The starting design was a 122-residue nanobody (VHH) that had no reliably predicted way of sitting on its target, a putative endonuclease from Flavobacteriales, or possibly one domain of it. All structures and changes in binding described here came from computation, and none was measured.

Target sequence: MKNYYVYIIKCSDKSYYVGITNNIERRIFEHQEGIDPYSYTFKRRPIELMFKKEFINVDQAIQFEKQLKGWSRKKKEAIINNQWDKLSELSKNNQDSSTGSE

Starting nanobody: QVQLVESGGGLVQAGGSLRLSCAASGRTSSIYYMGWFRQAPGKERDIVAAIRTSDGNTYYADSVKGRFTISRDNAKNTVYLQMNSLKPEDTAVYYCNALEKSGPYDDTEYSWGQGTQVTVSS

Folding the sequences together gives this model.
């Protein structure tokens, strides 16, 4: 049975990238090594893994990844710092745009 | 799985030209891009050029821009690297690479050829 991870990496330009994978260690290695020149992270290396969350159900992982991509920088930083209780305050009807993620 | 076969390497004088070929076979329908990397002795493998299969968009490393041209024959699943104005610094083993995307997530699979030696004499 495959596990799925939704993750956030911090890029060299301080932007965040949100992704989903079934092999987090391999995927982080691919980002660092520049295997894909068309990826958002290729020109923004080195990268650092800031957050990962494991899922057994792929549909739940996809839904969370879509939510996370739409979150503001402050919301992403809140979960990076394990401050989930701050999400409701940060969601006070602000139209925050996510930083450049795929 | 994708198999890659390179050809066209060899010895050439500085200022000369070579053309590398890489033919892909096997399960080729999921290939996202094909490209070339090179590795000089004692150095890490670095990207040289790539071409994206969906739209033909090309990428070149700064060190080869204006001198190298990547192209693809879609019908034959073959990419070419035309290398002009070669310099001794271009001496390396050149590896063909194919990247596949599979599944509903951003995971990739990649394949490498065995490599072909390019030697540029001064």
């Amino acid at each position: 049975m495959k596990n799925y991870y939704v993750y956030i990496i911090k890029c060299s330009d301080k932007s965040y990238y949100v992704g989903i994978t079934n092999n987090i260690e391999r995927r982080i290695f691919e980002h660092q090594e520049g295997i894909d020149p068309y990826s958002y992270t290729f020109k923004r290396r080195p990268i650092e893994l800031m957050f990962k969350k494991e899922f057994i159900n792929v549909d739940q992982a996809i839904q969370f990844e879509k939510q996370l991509k739409g979150w503001s920088r402050k919301k992403k930083e809140a979960i990076i710092n394990n401050q989930w209780d701050k999400l409701s305050e940060l969601s006070k009807n602000n139209q925050d745009s996510s930083t450049g993620s795929e | 799985q994708v198999q890659l076969v390179e050809s066209g390497g060899g010895l050439v004088q500085a200022g000369g030209s070579l053309r590398l070929s890489c033919a892909a076979s096997g399960r080729t329908s999921s290939i996202y891009y094909m490209g070339w990397f090179r590795q000089a002795p004692g150095k890490e493998r670095d990207i040289v050029a790539a071409i994206r299969t969906s739209d033909g968009n090309t990428y070149y490393a700064d060190s080869v821009k204006g001198r190298f041209t990547i192209s693809r024959d879609n019908a034959k699943n073959t990419v070419y690297l035309q290398m002009n104005s070669l310099k001794p610094e271009d001496t390396a083993v050149y590896y063909c690479n194919a990247l596949e995307k599979s599944g509903p997530y951003d995971d990739t699979e990649y394949s490498w050829g065995q490599g072909t030696q390019v030697t540029v004499s001064s």

Residues were numbered sequentially along each chain, not by an antibody scheme. Each trial was built on and compared with the reference, the best design up to that point.

Trial 1 made two replacements in the binder's CDR3, Y to T at position 105 and T to V at position 108. The modelled interface improved. With a pose now defined, T105 lay against the target's strand residues Y4 and I20, while V108 only grazed target E30. The smaller threonine may have fitted more easily against the strands, but neither replacement was tested alone. The pair became the reference.

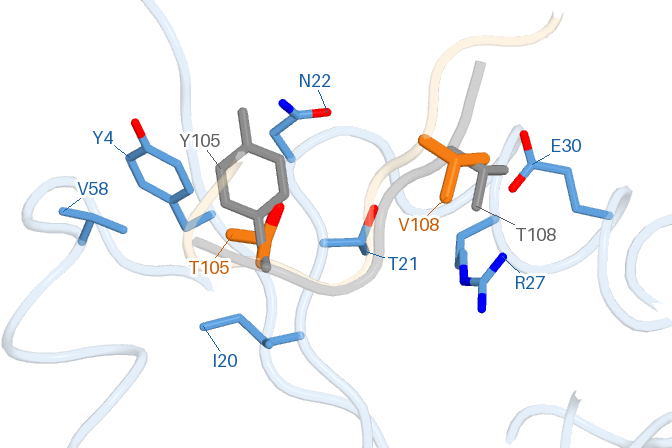
Y to T at position 105 and T to V at position 108 near target Y4, I20 and E30, with old side chains gray, new ones orange and target residues blue. Each close-up shows one of several predicted models, with close polar atoms joined by dashes; some don't hold up in repeat predictions, and the text doesn't count them.

Trial 2 replaced R to F at position 52, in CDR2, and was predicted to be severely damaging. R52 had rested against target Y38 and hydrogen-bonded to it through its own backbone. With phenylalanine, the binder could no longer be placed reliably. A rigid, uncharged ring seemed a poor substitute for the flexible, positive arginine, and the replacement was dropped.

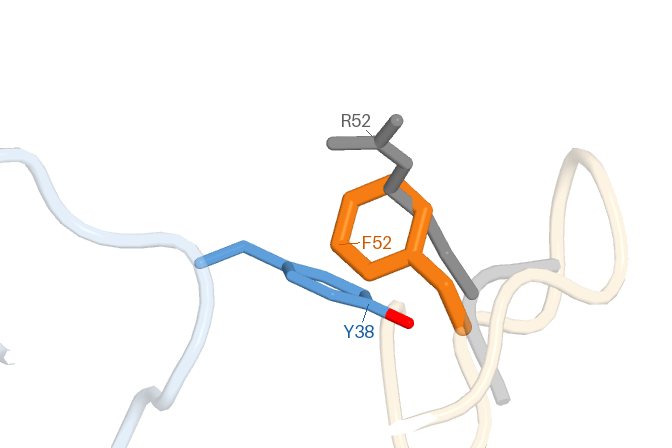
R to F at position 52 beside target Y38.

Trial 3 combined Y to W at position 33, in CDR1, with N to I at position 97, in CDR3. The result was computed to be favorable. Y33 had covered the target loop residues D36, P37 and Y38 and hydrogen-bonded to the backbone of I35. W33 covered the same stretch but bonded to D36 instead, a role suited to a broad indole ring with an NH donor. Neither residue at 97 made a lasting target contact, although an indirect contribution remained possible. Both replacements were carried forward.

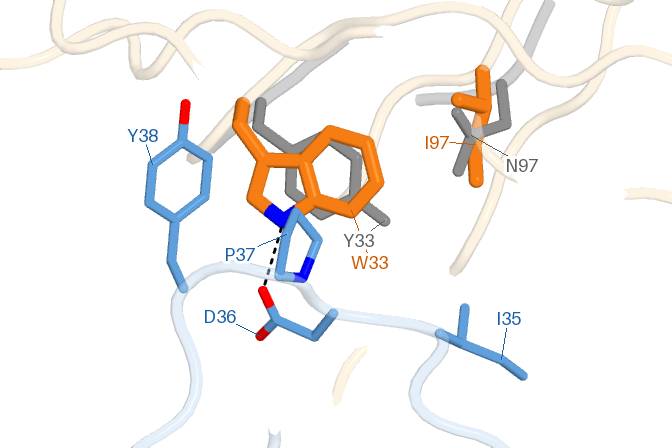
Y to W at position 33 and N to I at position 97, with target I35, D36, P37 and Y38.

In trial 4, D to H at position 107 of CDR3, the modelled interface deteriorated. D107 had formed a salt bridge with target R26 and hydrogen bonds to T21 and the backbone of N22. Histidine merely brushed N22 and R26. Binder D106 gained a salt bridge with target R27, which apparently did not make up for the lost polar network. The aspartate stayed.

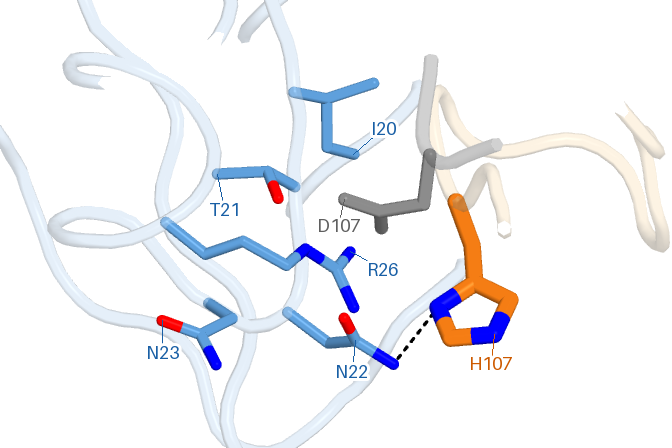
D to H at position 107 among target T21, N22 and R26.

Trial 5 paired T to Y at position 105 with D to Y at position 107, and was disfavored by the calculation. Y105 kept contact with target Y4 but exchanged I20 for V58. Y107 leaned on target N22 without any of the aspartate's hydrogen bonds or its salt bridge. Elsewhere, binder D106 lost a backbone hydrogen bond with target I20, and binder N57 no longer lay against Y38. The loss at 107 echoed trial 4 and was a plausible cause. Neither replacement was kept.

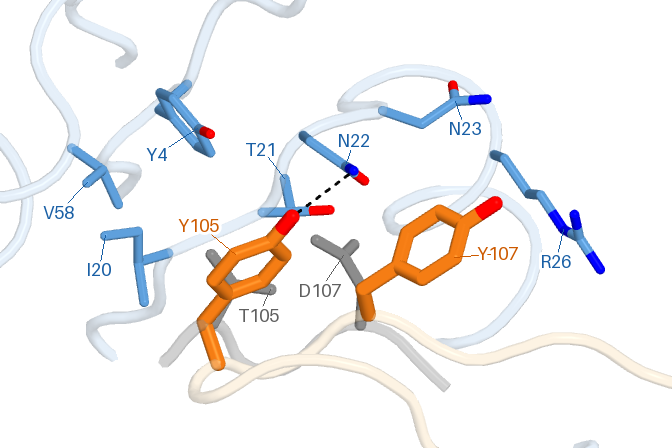
T to Y at position 105 and D to Y at position 107, near target Y4, I20, N22, R26 and V58.

Trial 6, R to I at position 52 with T to Y at position 105, was predicted to destabilize the complex greatly. I52 still touched target Y38, but the backbone hydrogen bond disappeared, as did the side-on contact of binder N57 with that ring. Y105 met the same target residues as threonine, Y4 and I20, while binder D106 left I20 and paired with R27. Trial 2 cast suspicion on the loss of arginine, though the two effects could not be separated. The reference stood.

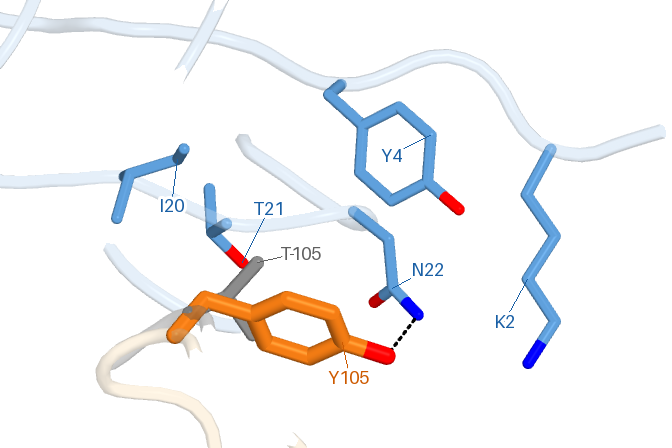
T to Y at position 105 beside target Y4 and I20.

Trial 7 introduced P to I at position 104 and D to N at position 107, both in CDR3, and was predicted to be tolerated, with no clear gain. Proline had only skimmed the target helix at V58 and I62, whereas isoleucine settled against I62. N107 gave up the salt bridge but still hydrogen-bonded to target T21 and N22. Binder D106 moved away from target E65 and bonded to Y7. A small polar residue at 107 may have sufficed, or the other gains may have masked a cost. The pair was not adopted.

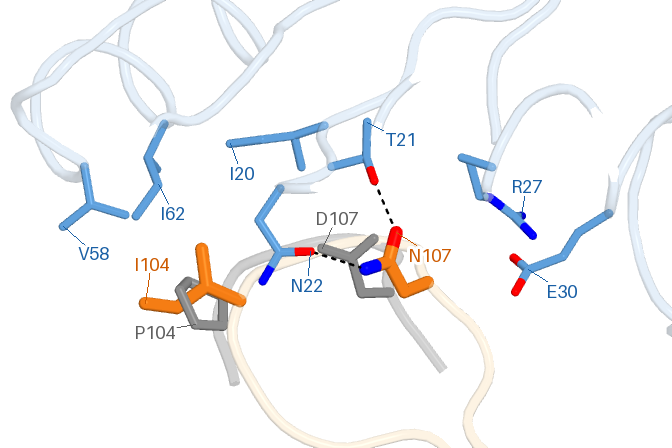
P to I at position 104 and D to N at position 107, with target T21, N22, V58 and I62.

Trial 8 replaced N to K at position 57, in CDR2, and left the modelled interface essentially unchanged. Lysine, like asparagine, lay against target Y38 and bonded to it through the backbone, and binder I51 added a backbone hydrogen bond to the same residue. Main-chain bonding can survive a change of side chain, which probably explained the tolerance. N57 was retained.

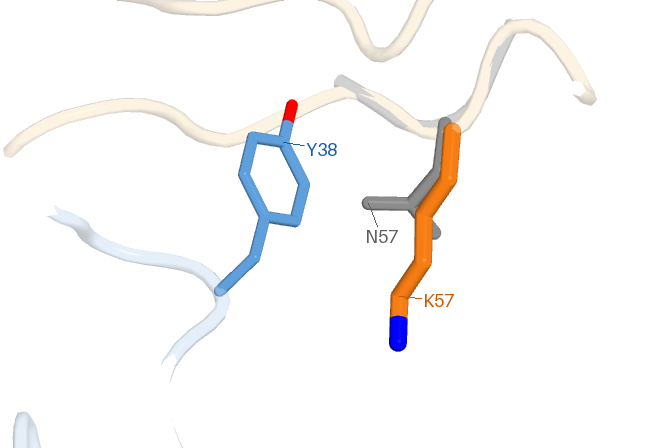
N to K at position 57 beside target Y38.

Trial 9 made the CDR3 replacements L to F at position 99 and Y to F at position 110. They were computed to be highly unfavorable. L99 had contacted target D36, and Y110 had rested on E30 and I35, but the variant had no dependable pose. Crowding near D36 or the loss of the tyrosine hydroxyl might have been responsible. Both were discarded.

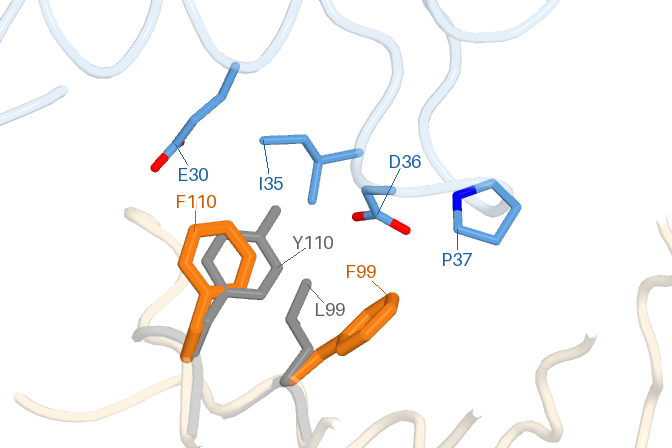
L to F at position 99 and Y to F at position 110, laid onto the earlier design's pose near target E30, I35 and D36.

Trial 10, W to Q at position 33, was disfavored by the calculation. Glutamine preserved the hydrogen bond to target D36 and the contact with Y38, but no longer covered D36 and P37. CDR2 rearranged its hold on Y38, with binder A50 and R52 losing hydrogen bonds as N57 and T58 gained them. The ring's broad surface therefore seemed to matter beyond its hydrogen bond, and tryptophan stayed.

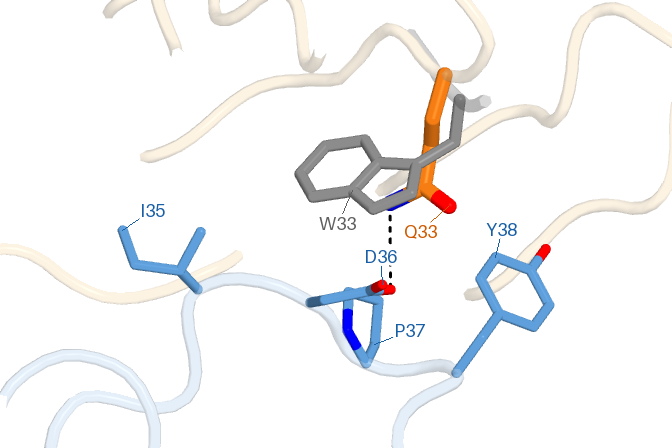
W to Q at position 33 against target D36, P37 and Y38.

With trial 11, A to I at position 50 in CDR2 and T to Y at position 105, the modelled interface deteriorated sharply. A50 had sat against target Y38, bonded through its backbone, and T105 had touched Y4 and I20. Afterwards no trustworthy pose emerged. Y105 had been compatible with a pose in trials 5 and 6, so a lack of room for isoleucine was a reasonable but untested explanation. The variant was set aside.

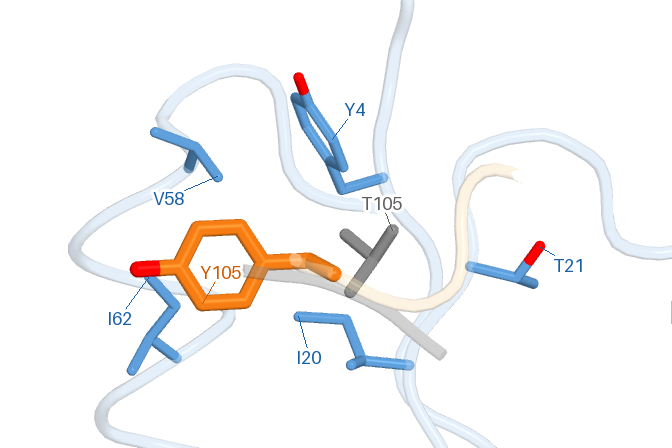
T to Y at position 105 near target Y4, I20, V58 and I62.

Trial 12 joined R to Y at position 52 with Y to H at position 110, and was predicted to be very damaging. The reference had held target Y38 with R52, and E30 and I35 with Y110, whereas the variant's placement was uncertain. This resembled the effect of an aromatic ring at 52 in trial 2, leaving the histidine's share unknown. Neither was carried forward.

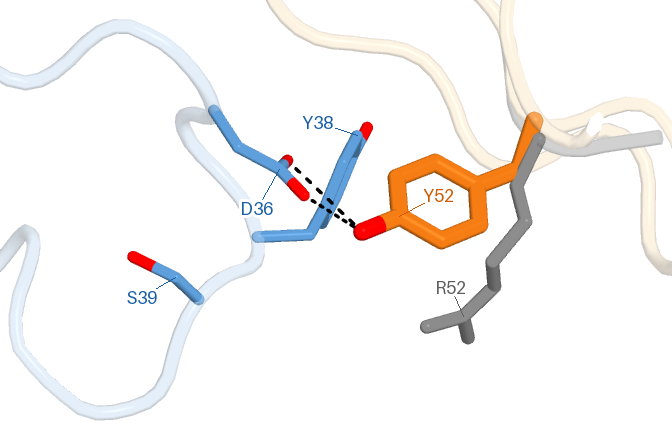
R to Y at position 52 near target D36, Y38 and S39.

Trial 13, L to I at position 99 with Y to F at position 110, was computed to be unfavorable. Isoleucine lost the leucine's contact with target D36, while F110 still lay on E30 and I35. Because F110 was shared with trial 9, the heavier penalty there pointed to phenylalanine suiting position 99 even less than isoleucine. The reference was unchanged.

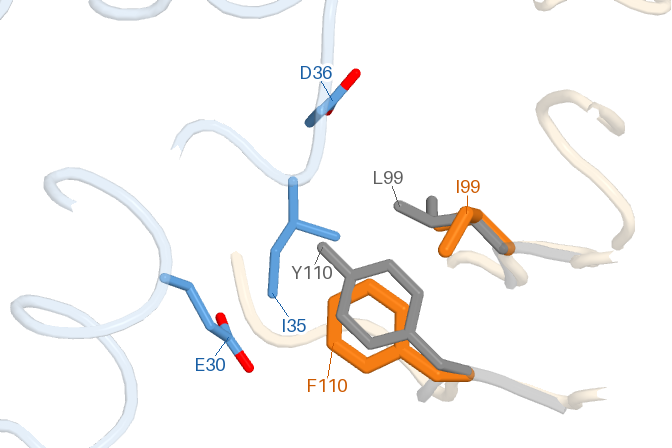
L to I at position 99 and Y to F at position 110, with target E30, I35 and D36.

Trial 14 replaced L to Q at position 99 and was predicted to stabilize the complex. Leucine had offered only a nonpolar surface to the carboxylate of target D36, whereas glutamine formed a hydrogen bond with it. An amide donor of sufficient reach appeared to be the better partner for this acid. The variant became the reference.

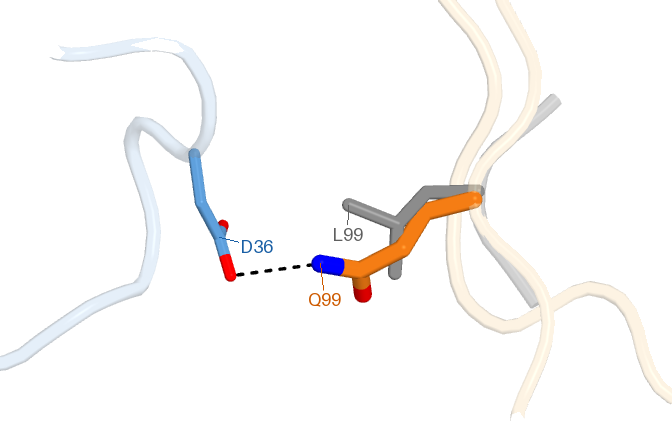
L to Q at position 99 beside target D36.

Trial 15, R to K at position 52, was neutral in the calculation. Lysine stayed against target Y38, though without the backbone hydrogen bond, and binder Y59 took over from N57 in lying against the ring. That bond thus seemed dispensable. What arginine and lysine shared, and phenylalanine, isoleucine and tyrosine lacked, was a long, flexible, positive side chain, a common partner for aromatic rings. R52 was retained.

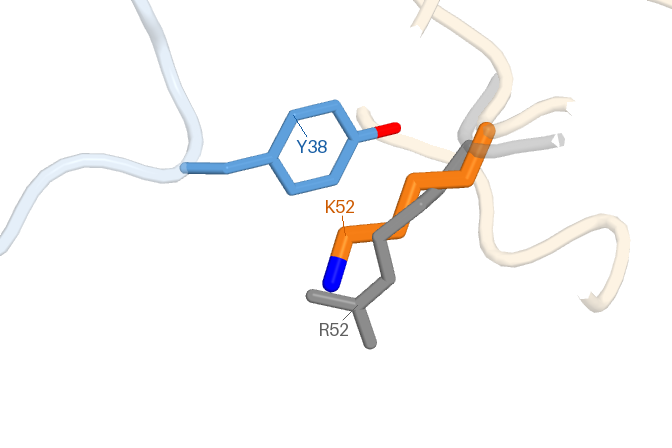
R to K at position 52 beside target Y38.

Trial 16 combined N to W at position 57 with D to F at position 107, and was strongly disfavored by the calculation. The pose shifted. W57 kept only the backbone hydrogen bond to target Y38. F107 traded the aspartate's polar bonds for contact with target Y4, I20, T21 and V58, while binder T105 lost Y4 and I20. The phenyl ring appeared to take over the threonine's site, although tryptophan may also have contributed to the decline. Both were dropped.

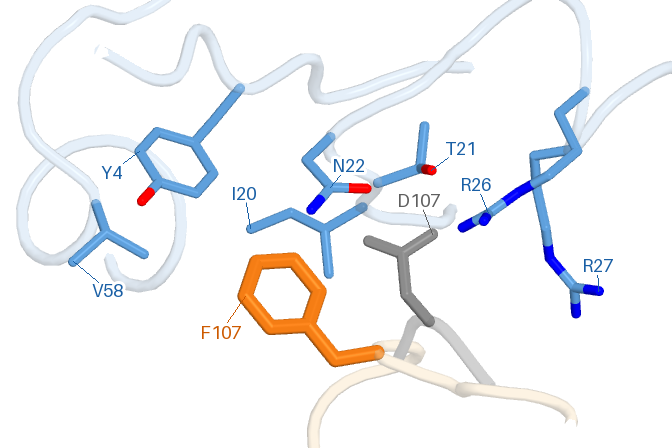
D to F at position 107 among target Y4, I20, T21, R26 and V58.

In trial 17, P to K at position 104 and Y to F at position 110 were together predicted to destabilize the complex. K104 gained a salt bridge with target D59 and F110 kept the contacts with E30 and I35, but binder Q99 lost its hydrogen bond to D36. Every variant containing F110 had fared poorly, hinting at a role for the hydroxyl that its contacts did not explain. The pair was not kept.

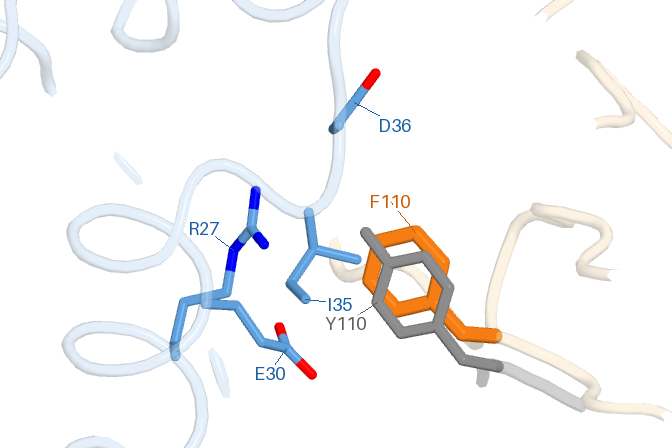
Y to F at position 110 near target E30, I35 and D36.

Trial 18 replaced D to T at position 106, in CDR3, and was predicted to be advantageous. D106 had touched target I20 but sat close to the like charge of E65. Threonine hydrogen-bonded to E65, presumably turning a repulsion into an attraction. Its neighbors also gained: binder T105 reached target I62, and D107 added contact with I20 and a salt bridge with R27. This became the reference.

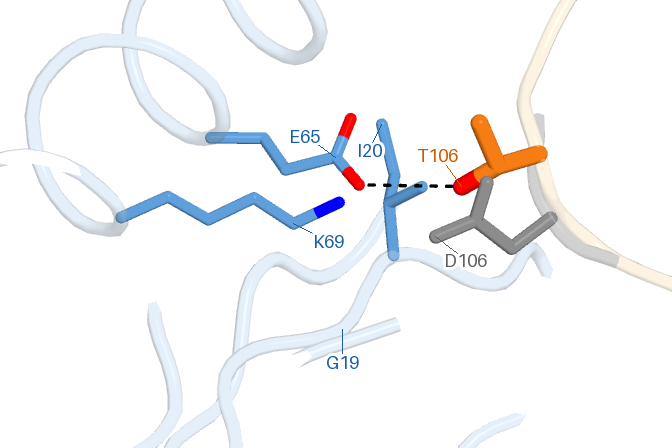
D to T at position 106 near target I20 and E65.

Trial 19, T to V at position 58 in CDR2 with Q to N at position 99, was computed to be markedly unfavorable. Both residues at 58 made only glancing contact with target Y38. Asparagine, one methylene shorter than glutamine, lost the hydrogen bond to target D36. Binder T106 also exchanged its bond to E65 for one to the backbone of I20, and T105 lost I62. Insufficient reach at 99 was a likely factor, though it was not isolated. The variant was discarded.

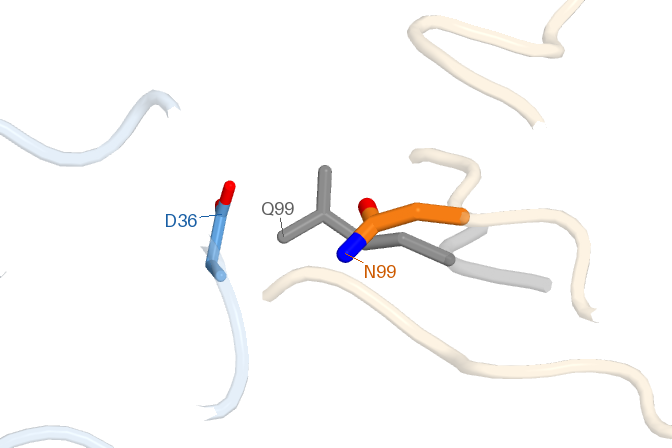
Q to N at position 99 beside target D36.

The best design overall was that of trial 18, carrying W33, I97, Q99, T105, T106 and V108. Its predicted interface was confident and far better than that of the start.

Final nanobody: QVQLVESGGGLVQAGGSLRLSCAASGRTSSIYWMGWFRQAPGKERDIVAAIRTSDGNTYYADSVKGRFTISRDNAKNTVYLQMNSLKPEDTAVYYCIAQEKSGPTTDVEYSWGQGTQVTVSS

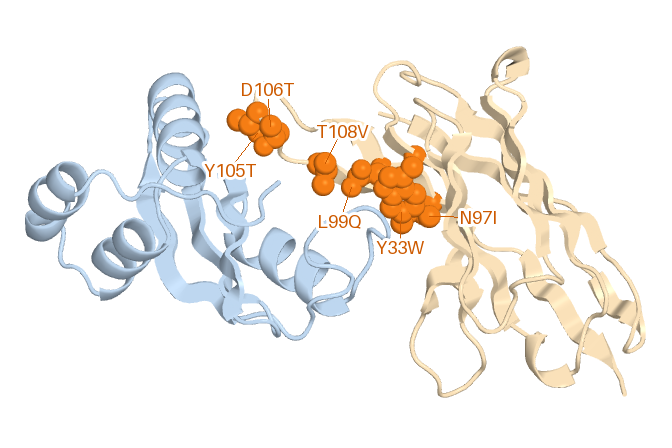
The final complex, with the target pale blue, the binder pale orange and side chains that differ from the start as orange spheres.

The predictions favored a binder that held two parts of this target. The first was the target loop from I35 to Y38, which called for a broad aromatic residue at binder position 33, a glutamine-length hydrogen-bond donor at 99 for D36, and a long, positive side chain at 52 against Y38. Binder A50 and N57 also held Y38, with lysine tolerated at 57, while Y59 and the framework residues F37 and I47 lined the loop. Tyrosine remained the best-supported choice at 110, over target E30 and I35.

The second part comprised the target's strands and adjoining helices, met by CDR3. Here the calculation favored a neutral hydroxyl at binder position 106 facing E65, and a small polar residue at 107, best supported as aspartate, bonding to T21, N22, R26 and R27. Threonine at 105, against Y4, I20 and I62, was supported only by combined replacements. The predictions argued against an acid beside target E65, rings at binder position 107, aromatic or branched nonpolar residues at 52, and a smaller side chain such as glutamine at 33. Less certainly, they also discouraged extra bulk at 50 and shorter or nonpolar residues at 99.